The target is the bacterial Cys-tRNA(Pro)/Cys-tRNA(Cys) deacylase YbaK.

Target sequence: MGAKALGVDEHEVIKTLVMEDERKAPLIILMHGDREVSTKNLARFLGVKTVHPCDPKIAEKYTGYKVGGTSPFGTKKTMPIYMEETIAALPRILINAGSRGLLAEMPPSELIRVLHPISVKVGVSP

Starting minibinder: QSLGQARIAEAREALPDEPEGEPSEDEREYLAALVAAFPDLRIYREVDEDEEDGELVTETISVTDEDGEEYEAEFEYRRR

Predicted starting complex, target first:
């Protein structure tokens, strides 16, 4: 990731994480680059037993993107999208646009308008 | 998925695995699909500081959506 080269805060760089519950139901969680996802809190929010990251090959199958280029836009399989609530307060975000090193810069309002993510509070400091 | 999401998904299939340098015709079509979904977009190919080769280029990508609205985005990449 070239956030330092661009002079951007990792908090404004958004990770696209593909997860699945205990029944193998996939979902996307959008998270600040400098935060981790509490899988316990996410599972509780979803009302499922467990949530864990997808195997990279499974994530590629669901999204249609290669690992390193995972993007929430135009995915092969439609999946529910969850977004850490504090992302909406940022003046702008940087998010992978579909290939390694390809970044899209936009206000979070545009992301929300296009993807209609469900707001969550599951981010934790490493 | 919306019609804009379907357009992106279709164009994604032709996206080169590791695009670099001047954008190919397939990459330009993918970027156009993104621009149609996101007005006021700016797109970059990031480069690590210790690997800064070639000329920095900024191009304008223009697209007209289904309603006849025109959108522009800046795409920044390195060209040898």
């Amino acid at each position: 990731m070239g956030a330092k080269a661009l002079g951007v805060d990792e908090h404004e760089v958004i990770k696209t994480l593909v997860m699945e519950d205990e029944r193998k139901a996939p979902l996307i969680i959008l998270m600040h680059g400098d935060r981790e996802v509490s899988t316990k809190n996410l599972a509780r929010f979803l009302g499922v037993k467990t949530v864990h990251p997808c195997d990279p090959k499974i994530a590629e199958k669901y999204t249609g993107y290669k690992v390193g280029g995972t993007s929430p836009f135009g995915t092969k399989k439609t999946m529910p999208i969850y977004m850490e609530e504090t992302i909406a307060a940022l003046p702008r975000i940087l998010i992978n646009a579909g290939s390694r090193g390809l970044l899209a810069e936009m206000p979070p309002s545009e992301l929300i308008r296009v993807l209609h993510p469900i707001s969550v509070k599951v981010g934790v400091s490493p | 998925q919306s019609l804009g999401q379907a357009r992106i998904a279709e164009a994604r299939e032709a996206l080169p695995d590791e695009p670099e340098g001047e954008p190919s015709e397939d990459e330009r079509e993918y970027l156009a699909a993104l621009v149609a979904a996101f007005p006021d977009l700016r797109i970059y190919r990031e480069v690590d500081e210790d690997e800064e080769d070639g000329e920095l280029v900024t191009e304008t990508i223009s697209v007209t959506d289904e309603d006849g609205e025109e959108y522009e985005a800046e795409f920044e990449y390195r060209r040898r």

All structures and binding changes described here are computed predictions, not experimental observations.

Q: How does the starting design respond to Tyr30Glu, in the binder's second helix?

A: Predicted binding is far weaker, and the change is dropped. Tyr30 rests against the target's Tyr65 and Ala97, hydrogen-bonding to Tyr65 and the Ala97 backbone. With glutamate, the complex cannot be modelled reliably. A smaller, charged side chain probably cannot replace a ring that both covers this surface and positions a hydroxyl.

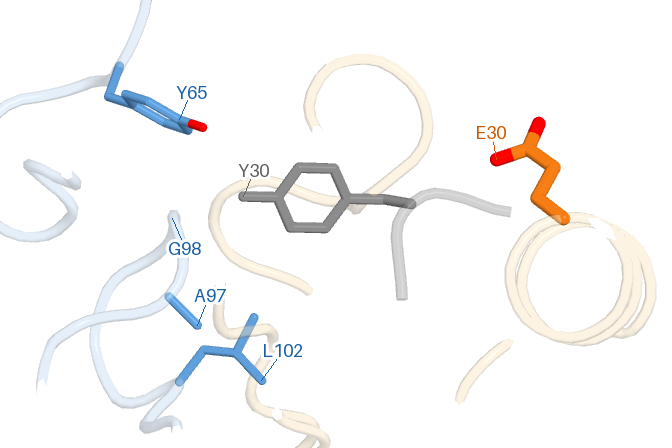
Tyr30Glu overlaid on the earlier pose near target Tyr65 and Ala97, with the old side chain gray, the new one orange and target residues blue. Dashes in these pictures mark polar contacts in a single prediction; a bond that most other predictions lack is treated as absent in the text.

Q: What does Val47Pro do in the loop after the binder's first strand?

A: It outperforms the start in silico and becomes the current lead. Val47 only grazes the target's Ala5, and proline makes no lasting contact. Elsewhere, binder Gln5 gains packing and a backbone hydrogen bond at target Val114. Proline may stiffen the loop, but its own contacts do not explain the gain.

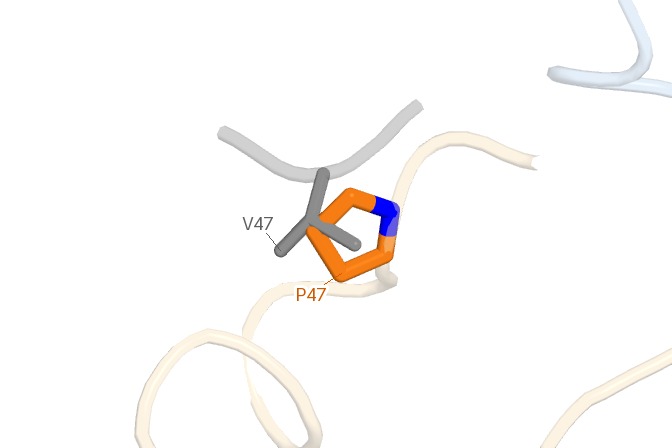
Val47Pro, with no target residue close enough to draw.

Q: How does Gln5Ser/Asp40Ile, in the first helix and the loop before the first strand, compare with the current lead?

A: The pair is a poorer predicted binder and is set aside. Gln5 hydrogen-bonds to the backbone of target Gly74 and Val114, whereas serine hardly reaches Gly74. Binder Gln1 and Ala9 also lose contacts with target Thr75 and Gly74, respectively. Ile40 meets target Ala104, where aspartate only skimmed nearby residues. A loosened first helix is plausible, but neither change is tested alone.

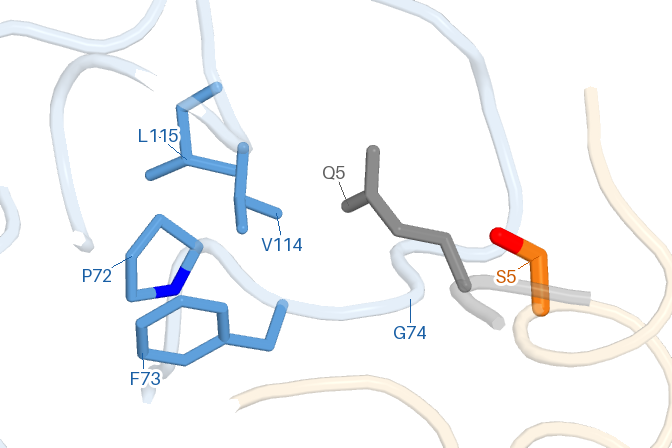
Gln5Ser near target Phe73, Gly74 and Val114.

Q: What happens with Arg42Tyr, in the binder's first strand?

A: Predicted binding is essentially unchanged, so Arg42 stays. Both residues pair with target Glu105 through a backbone-to-backbone hydrogen bond, which needs no particular side chain.

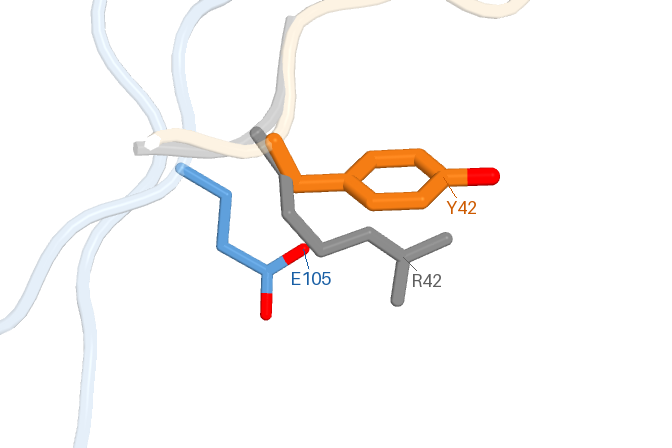
Arg42Tyr beside target Glu105.

Q: And Ile8Val, in the first helix?

A: This design scores level with the current lead, which keeps Ile8. Valine lies against target Phe73 and Gly74 just as isoleucine does, so the smaller branched hydrophobe seems sufficient.

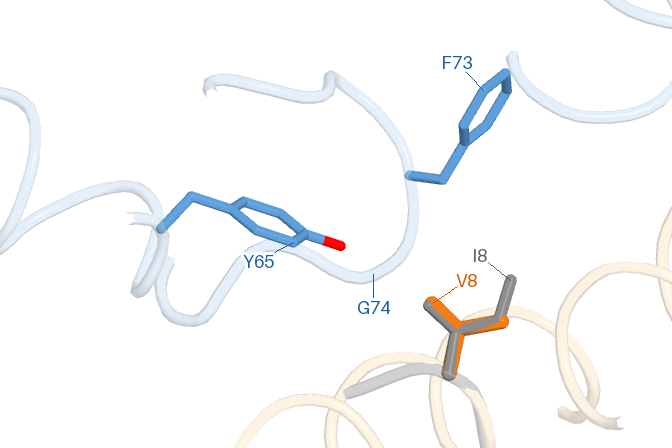
Ile8Val with target Tyr65, Phe73 and Gly74.

Q: What is the effect of Phe38Met, in the loop after the second helix?

A: Predicted binding is stronger, and this design becomes the current lead. Methionine meets the same target residues as phenylalanine: Phe73, Met106, Glu110 and Val114. Binder Asp40 gains a backbone hydrogen bond to target Glu110, while binder Gln5 loses hold of target Val114. A flexible hydrophobe may let the loop settle differently on this largely nonpolar patch.

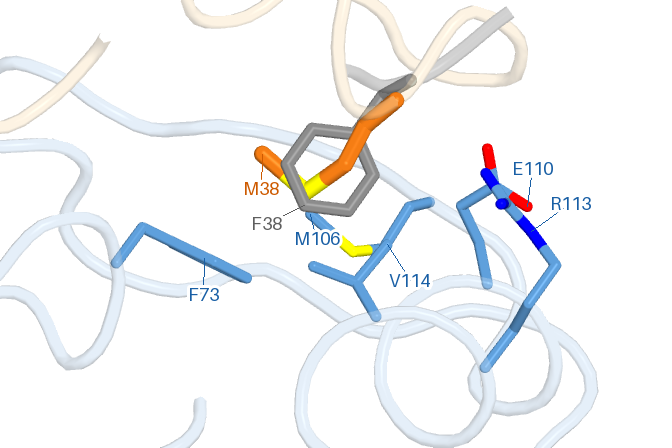
Phe38Met among target Phe73, Met106, Glu110 and Val114.

Q: How does Arg45Gln/Arg78Ser, in the first and third strands, fare?

A: It underperforms the current lead in silico and is not kept. Arg45 lies against target Leu102; glutamine trades that for a hydrogen bond to the backbone of target Arg100. Binder Leu15 also leaves target Gly98. Position 78 has no persistent contact either way, which makes position 45 the likelier cause without proving it.

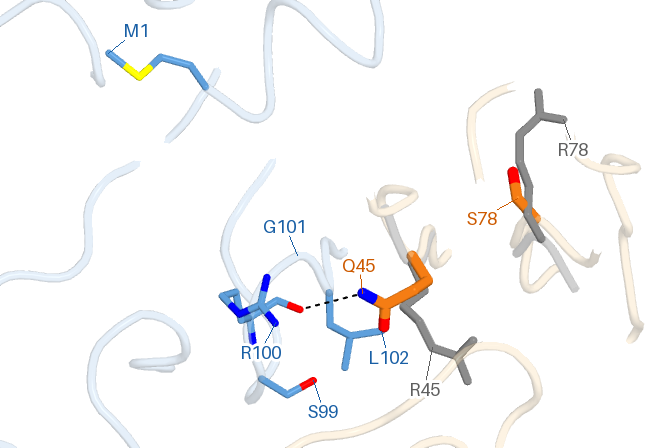
The Arg45Gln/Arg78Ser design near target Arg100, Gly101 and Leu102.

Q: What about Arg45Lys alone?

A: The change is computed to be strongly unfavorable, and Arg45 remains. Lysine only brushes target Gly101 and Leu102, and binder Leu15 and Met38 lose contact with target Gly98 and Glu110, respectively. Since the positive charge is preserved, arginine's reach and flat guanidinium group probably matter more.

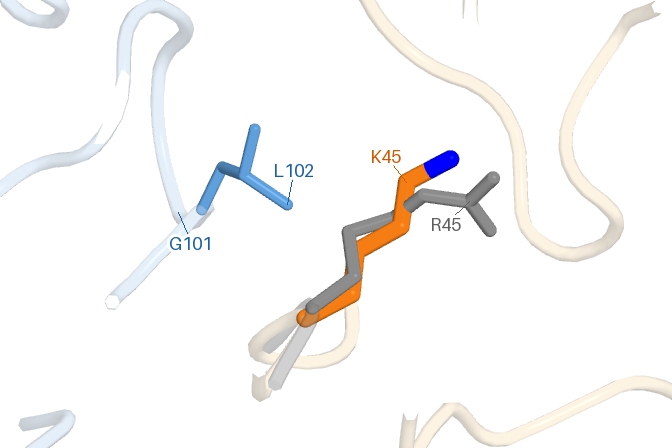
Arg45Lys beside target Gly101 and Leu102.

Q: What comes of Met38Phe/Pro39Lys, both in the loop after the second helix?

A: The result is a better predicted binder and takes over as the current lead. Phe38 still covers target Phe73, Met106 and Val114, though not Glu110. Pro39 scarcely met the target, but the Lys39 backbone hydrogen-bonds to target Glu110, plausibly through the amide hydrogen that proline lacks. This design differs from the earlier Val47Pro lead only at position 39, which points to Pro39Lys as the useful change.

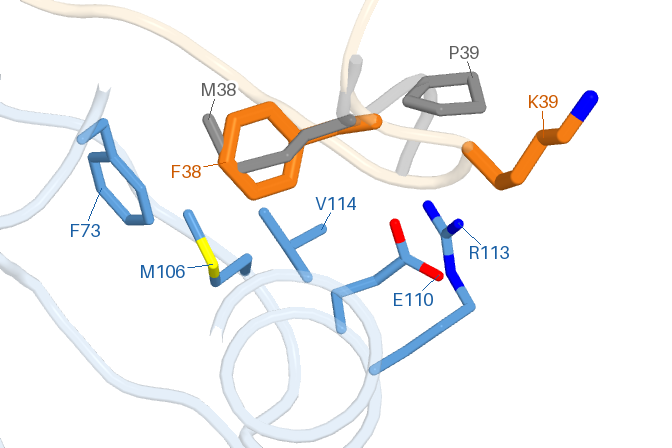
Met38Phe/Pro39Lys with target Phe73, Met106, Glu110 and Val114.

Q: How does the current lead take Phe38Tyr?

A: Predicted binding is weaker, so Phe38 stays. Tyrosine keeps the ring's contacts and adds target Glu110, while binder Gln1 loses a hydrogen bond to the backbone of target Thr75. The hydroxyl may be costly to bury on a patch that suits phenylalanine and methionine.

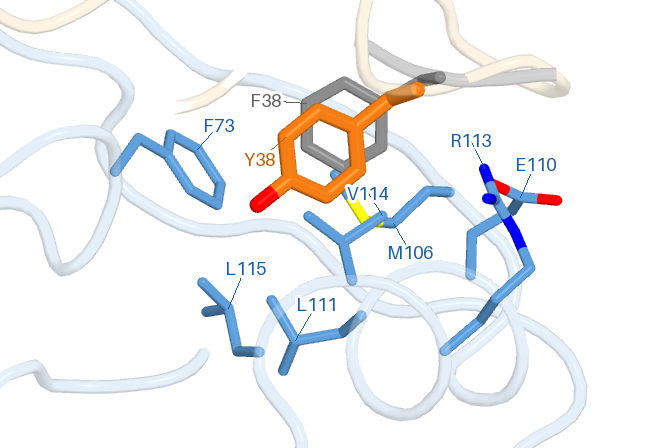
Phe38Tyr among target Phe73, Met106, Glu110 and Val114.

Q: What if a second-helix change joins it, as Leu31Tyr/Phe38Tyr?

A: The pair scores far below the current lead and is discarded. Tyr31 still meets target Leu102, and Tyr38 keeps phenylalanine's partners. However, binder Tyr30 loses its packing against target Tyr65 and Leu102, despite new contacts from binder residues 16 to 18 with target Ser99 and Arg100. The loss exceeds that of Phe38Tyr alone, suggesting that the bulkier Tyr31 displaces its neighbor.

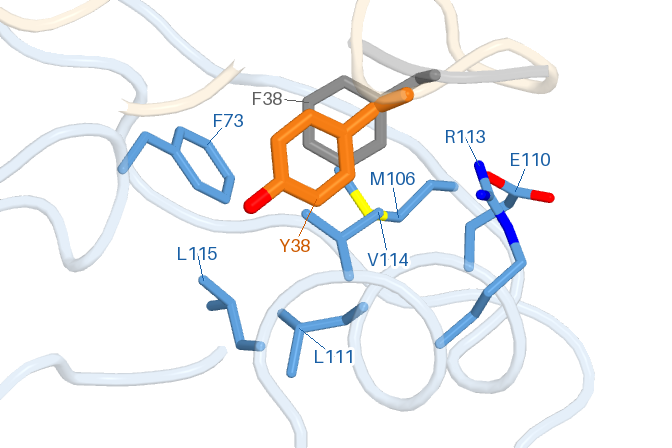
Phe38Tyr in the Leu31Tyr/Phe38Tyr design, with target Phe73, Met106 and Val114.

Q: What does Arg12Phe do in the first helix?

A: It is a much poorer predicted binder, so Arg12 is retained. Arginine hydrogen-bonds to the backbone of target Gly64 and Gly74 and lies along Gly64, Tyr65 and Lys76. Phenylalanine touches target Tyr65 and Gly98 but cannot make those bonds. The binder's following loop also loses contacts, including the salt bridge from Glu18 to target Arg100. The exposed target backbone appears to need a long hydrogen-bond donor.

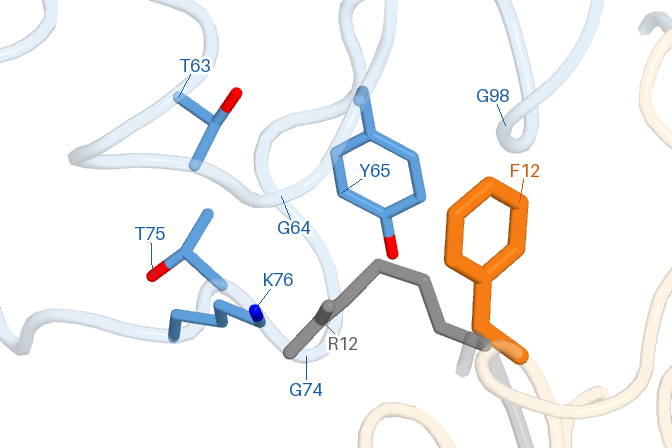
Arg12Phe near target Gly64, Tyr65, Gly74 and Gly98.

Q: How does Ala37Met, at the end of the second helix, compare?

A: It performs about the same in silico, and Ala37 stays. The backbone hydrogen bond to target Arg113 survives. Methionine reaches target Phe73, but binder Ile8 loses that contact, so the two effects may cancel.

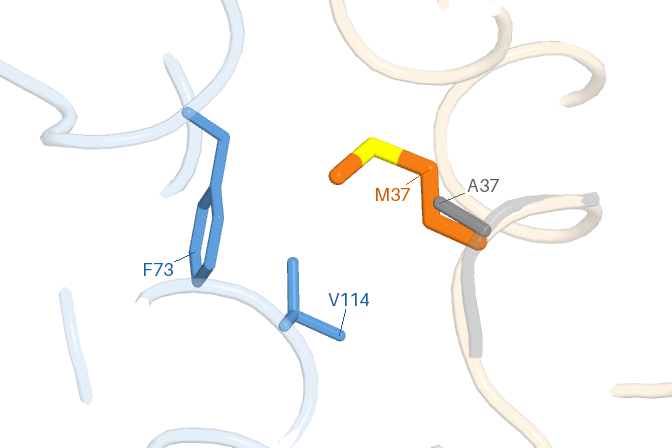
Ala37Met beside target Phe73 and Val114.

Q: What follows from Leu41Phe, just before the first strand?

A: This design scores below the current lead and is dropped. Leucine sits against target Ala104, whereas phenylalanine meets Met106, and binder Tyr44 loses contact with target Leu94. The larger ring may disturb how the two proteins' strands lie together.

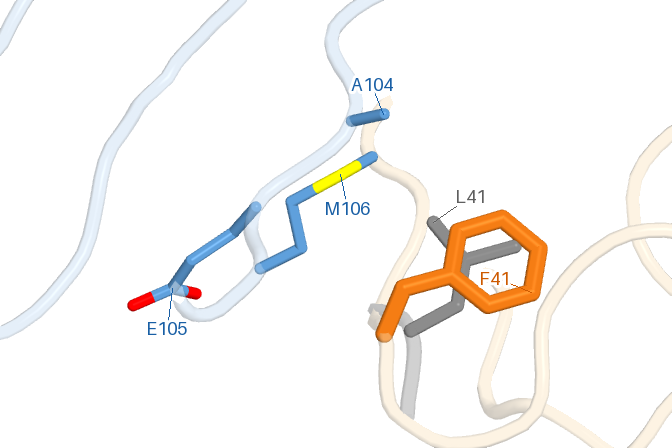
Leu41Phe along target Ala104, Glu105 and Met106.

Q: What happens with Pro47Ala, in the loop after the first strand?

A: The change is computed to be neutral, and Pro47 remains. Neither residue makes lasting contact with the target. Because alanine does as well, the earlier gain may owe more to removing valine than to proline's rigidity.

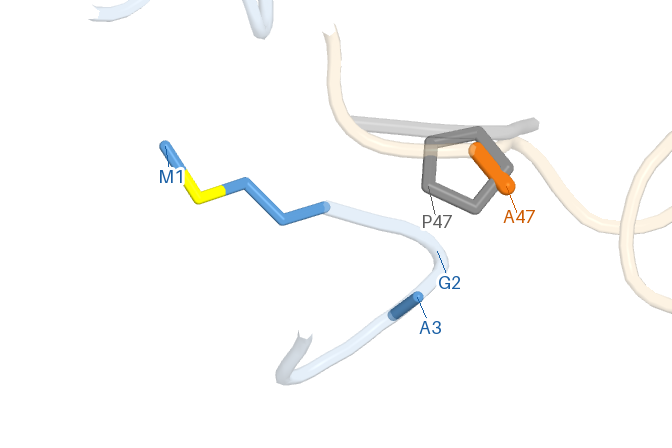
Pro47Ala near target Met1, Gly2 and Ala3.

Q: How does Gln5Leu fare in the first helix?

A: Predicted binding holds steady, and the current lead keeps Gln5. Leucine exchanges glutamine's hydrogen bond to the backbone of target Gly74 for nonpolar contact with Phe73, Val114 and Leu115. Either interaction seems adequate, and serine may have been too short for both.

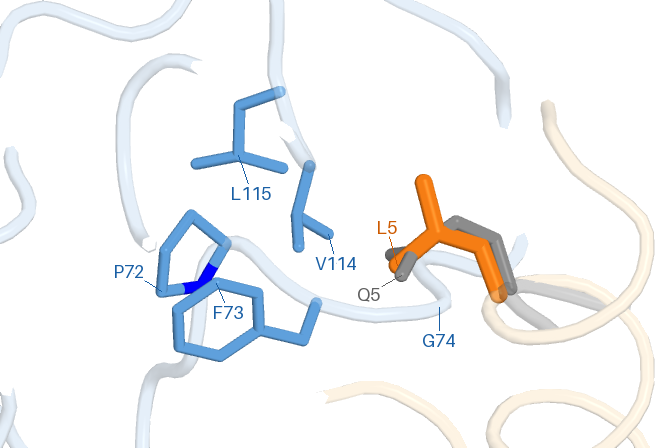
Gln5Leu with target Phe73, Gly74, Val114 and Leu115.

Q: And Glu46Asn, immediately after the first strand?

A: It ties with the current lead in silico and is not adopted. Asparagine keeps the backbone pairing with target Gly101 but loses glutamate's packing against Gly101 and Leu103. Other contacts appear, including binder Leu15 with target Ser99. The backbone bond probably matters more than the side chain.

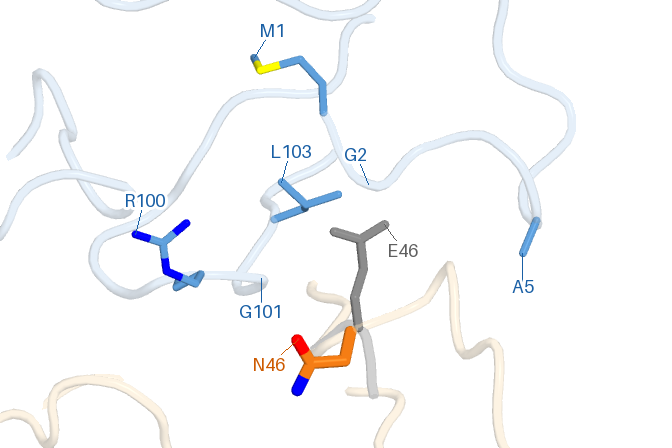
Glu46Asn near target Gly101 and Leu103.

Q: What is the effect of Glu27Leu/Tyr30Val, both in the second helix?

A: The pair badly underperforms in silico and is rejected. No dependable binding arrangement emerges. Glu27 only skimmed target Leu102, whereas Tyr30 engaged target Tyr65, Ala97 and Leu102 through packing and hydrogen bonds. Given Tyr30Glu, losing the tyrosine is the likely cause, although Leu27 could contribute.

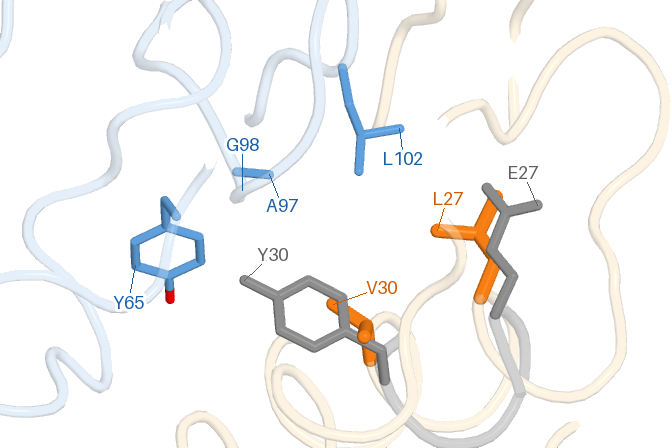
Glu27Leu/Tyr30Val near target Tyr65, Ala97 and Leu102.

The best design overall carries Pro39Lys/Val47Pro, with Phe38 restored. Its interface is modelled with confidence, and its predicted binding is far stronger than the start's.

Final sequence: QSLGQARIAEAREALPDEPEGEPSEDEREYLAALVAAFKDLRIYREPDEDEEDGELVTETISVTDEDGEEYEAEFEYRRR

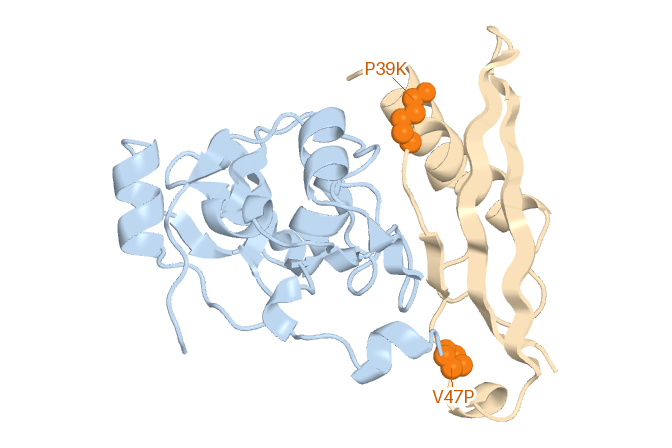
The final complex, with the target pale blue, the binder pale orange and side chains that differ from the start as orange spheres.

For this target, the predictions favor a binder anchored by Tyr30 against target Tyr65 and Ala97, Arg12 bonding to the backbone of target Gly64 and Gly74, and Arg45 lying on target Leu102. Binder residues 42, 44 and 46 pair by backbone with target Glu105, Leu103 and Gly101, and the side chains at 42 and 46 can vary.

They also favor phenylalanine or methionine at binder position 38 for the target's Phe73, Met106 and Val114 patch, leucine at 31 and 41, and a backbone at 39 free to bond to target Glu110, as with lysine. Position 47 prefers proline or alanine to valine. Position 5 accepts glutamine or leucine, 8 isoleucine or valine, and 37 alanine or methionine.

The changes to avoid, by these predictions, are replacing the anchors, even Arg45 with lysine, adding a hydroxyl to the ring at 38, and putting aromatic bulk at 41 or, probably, 31.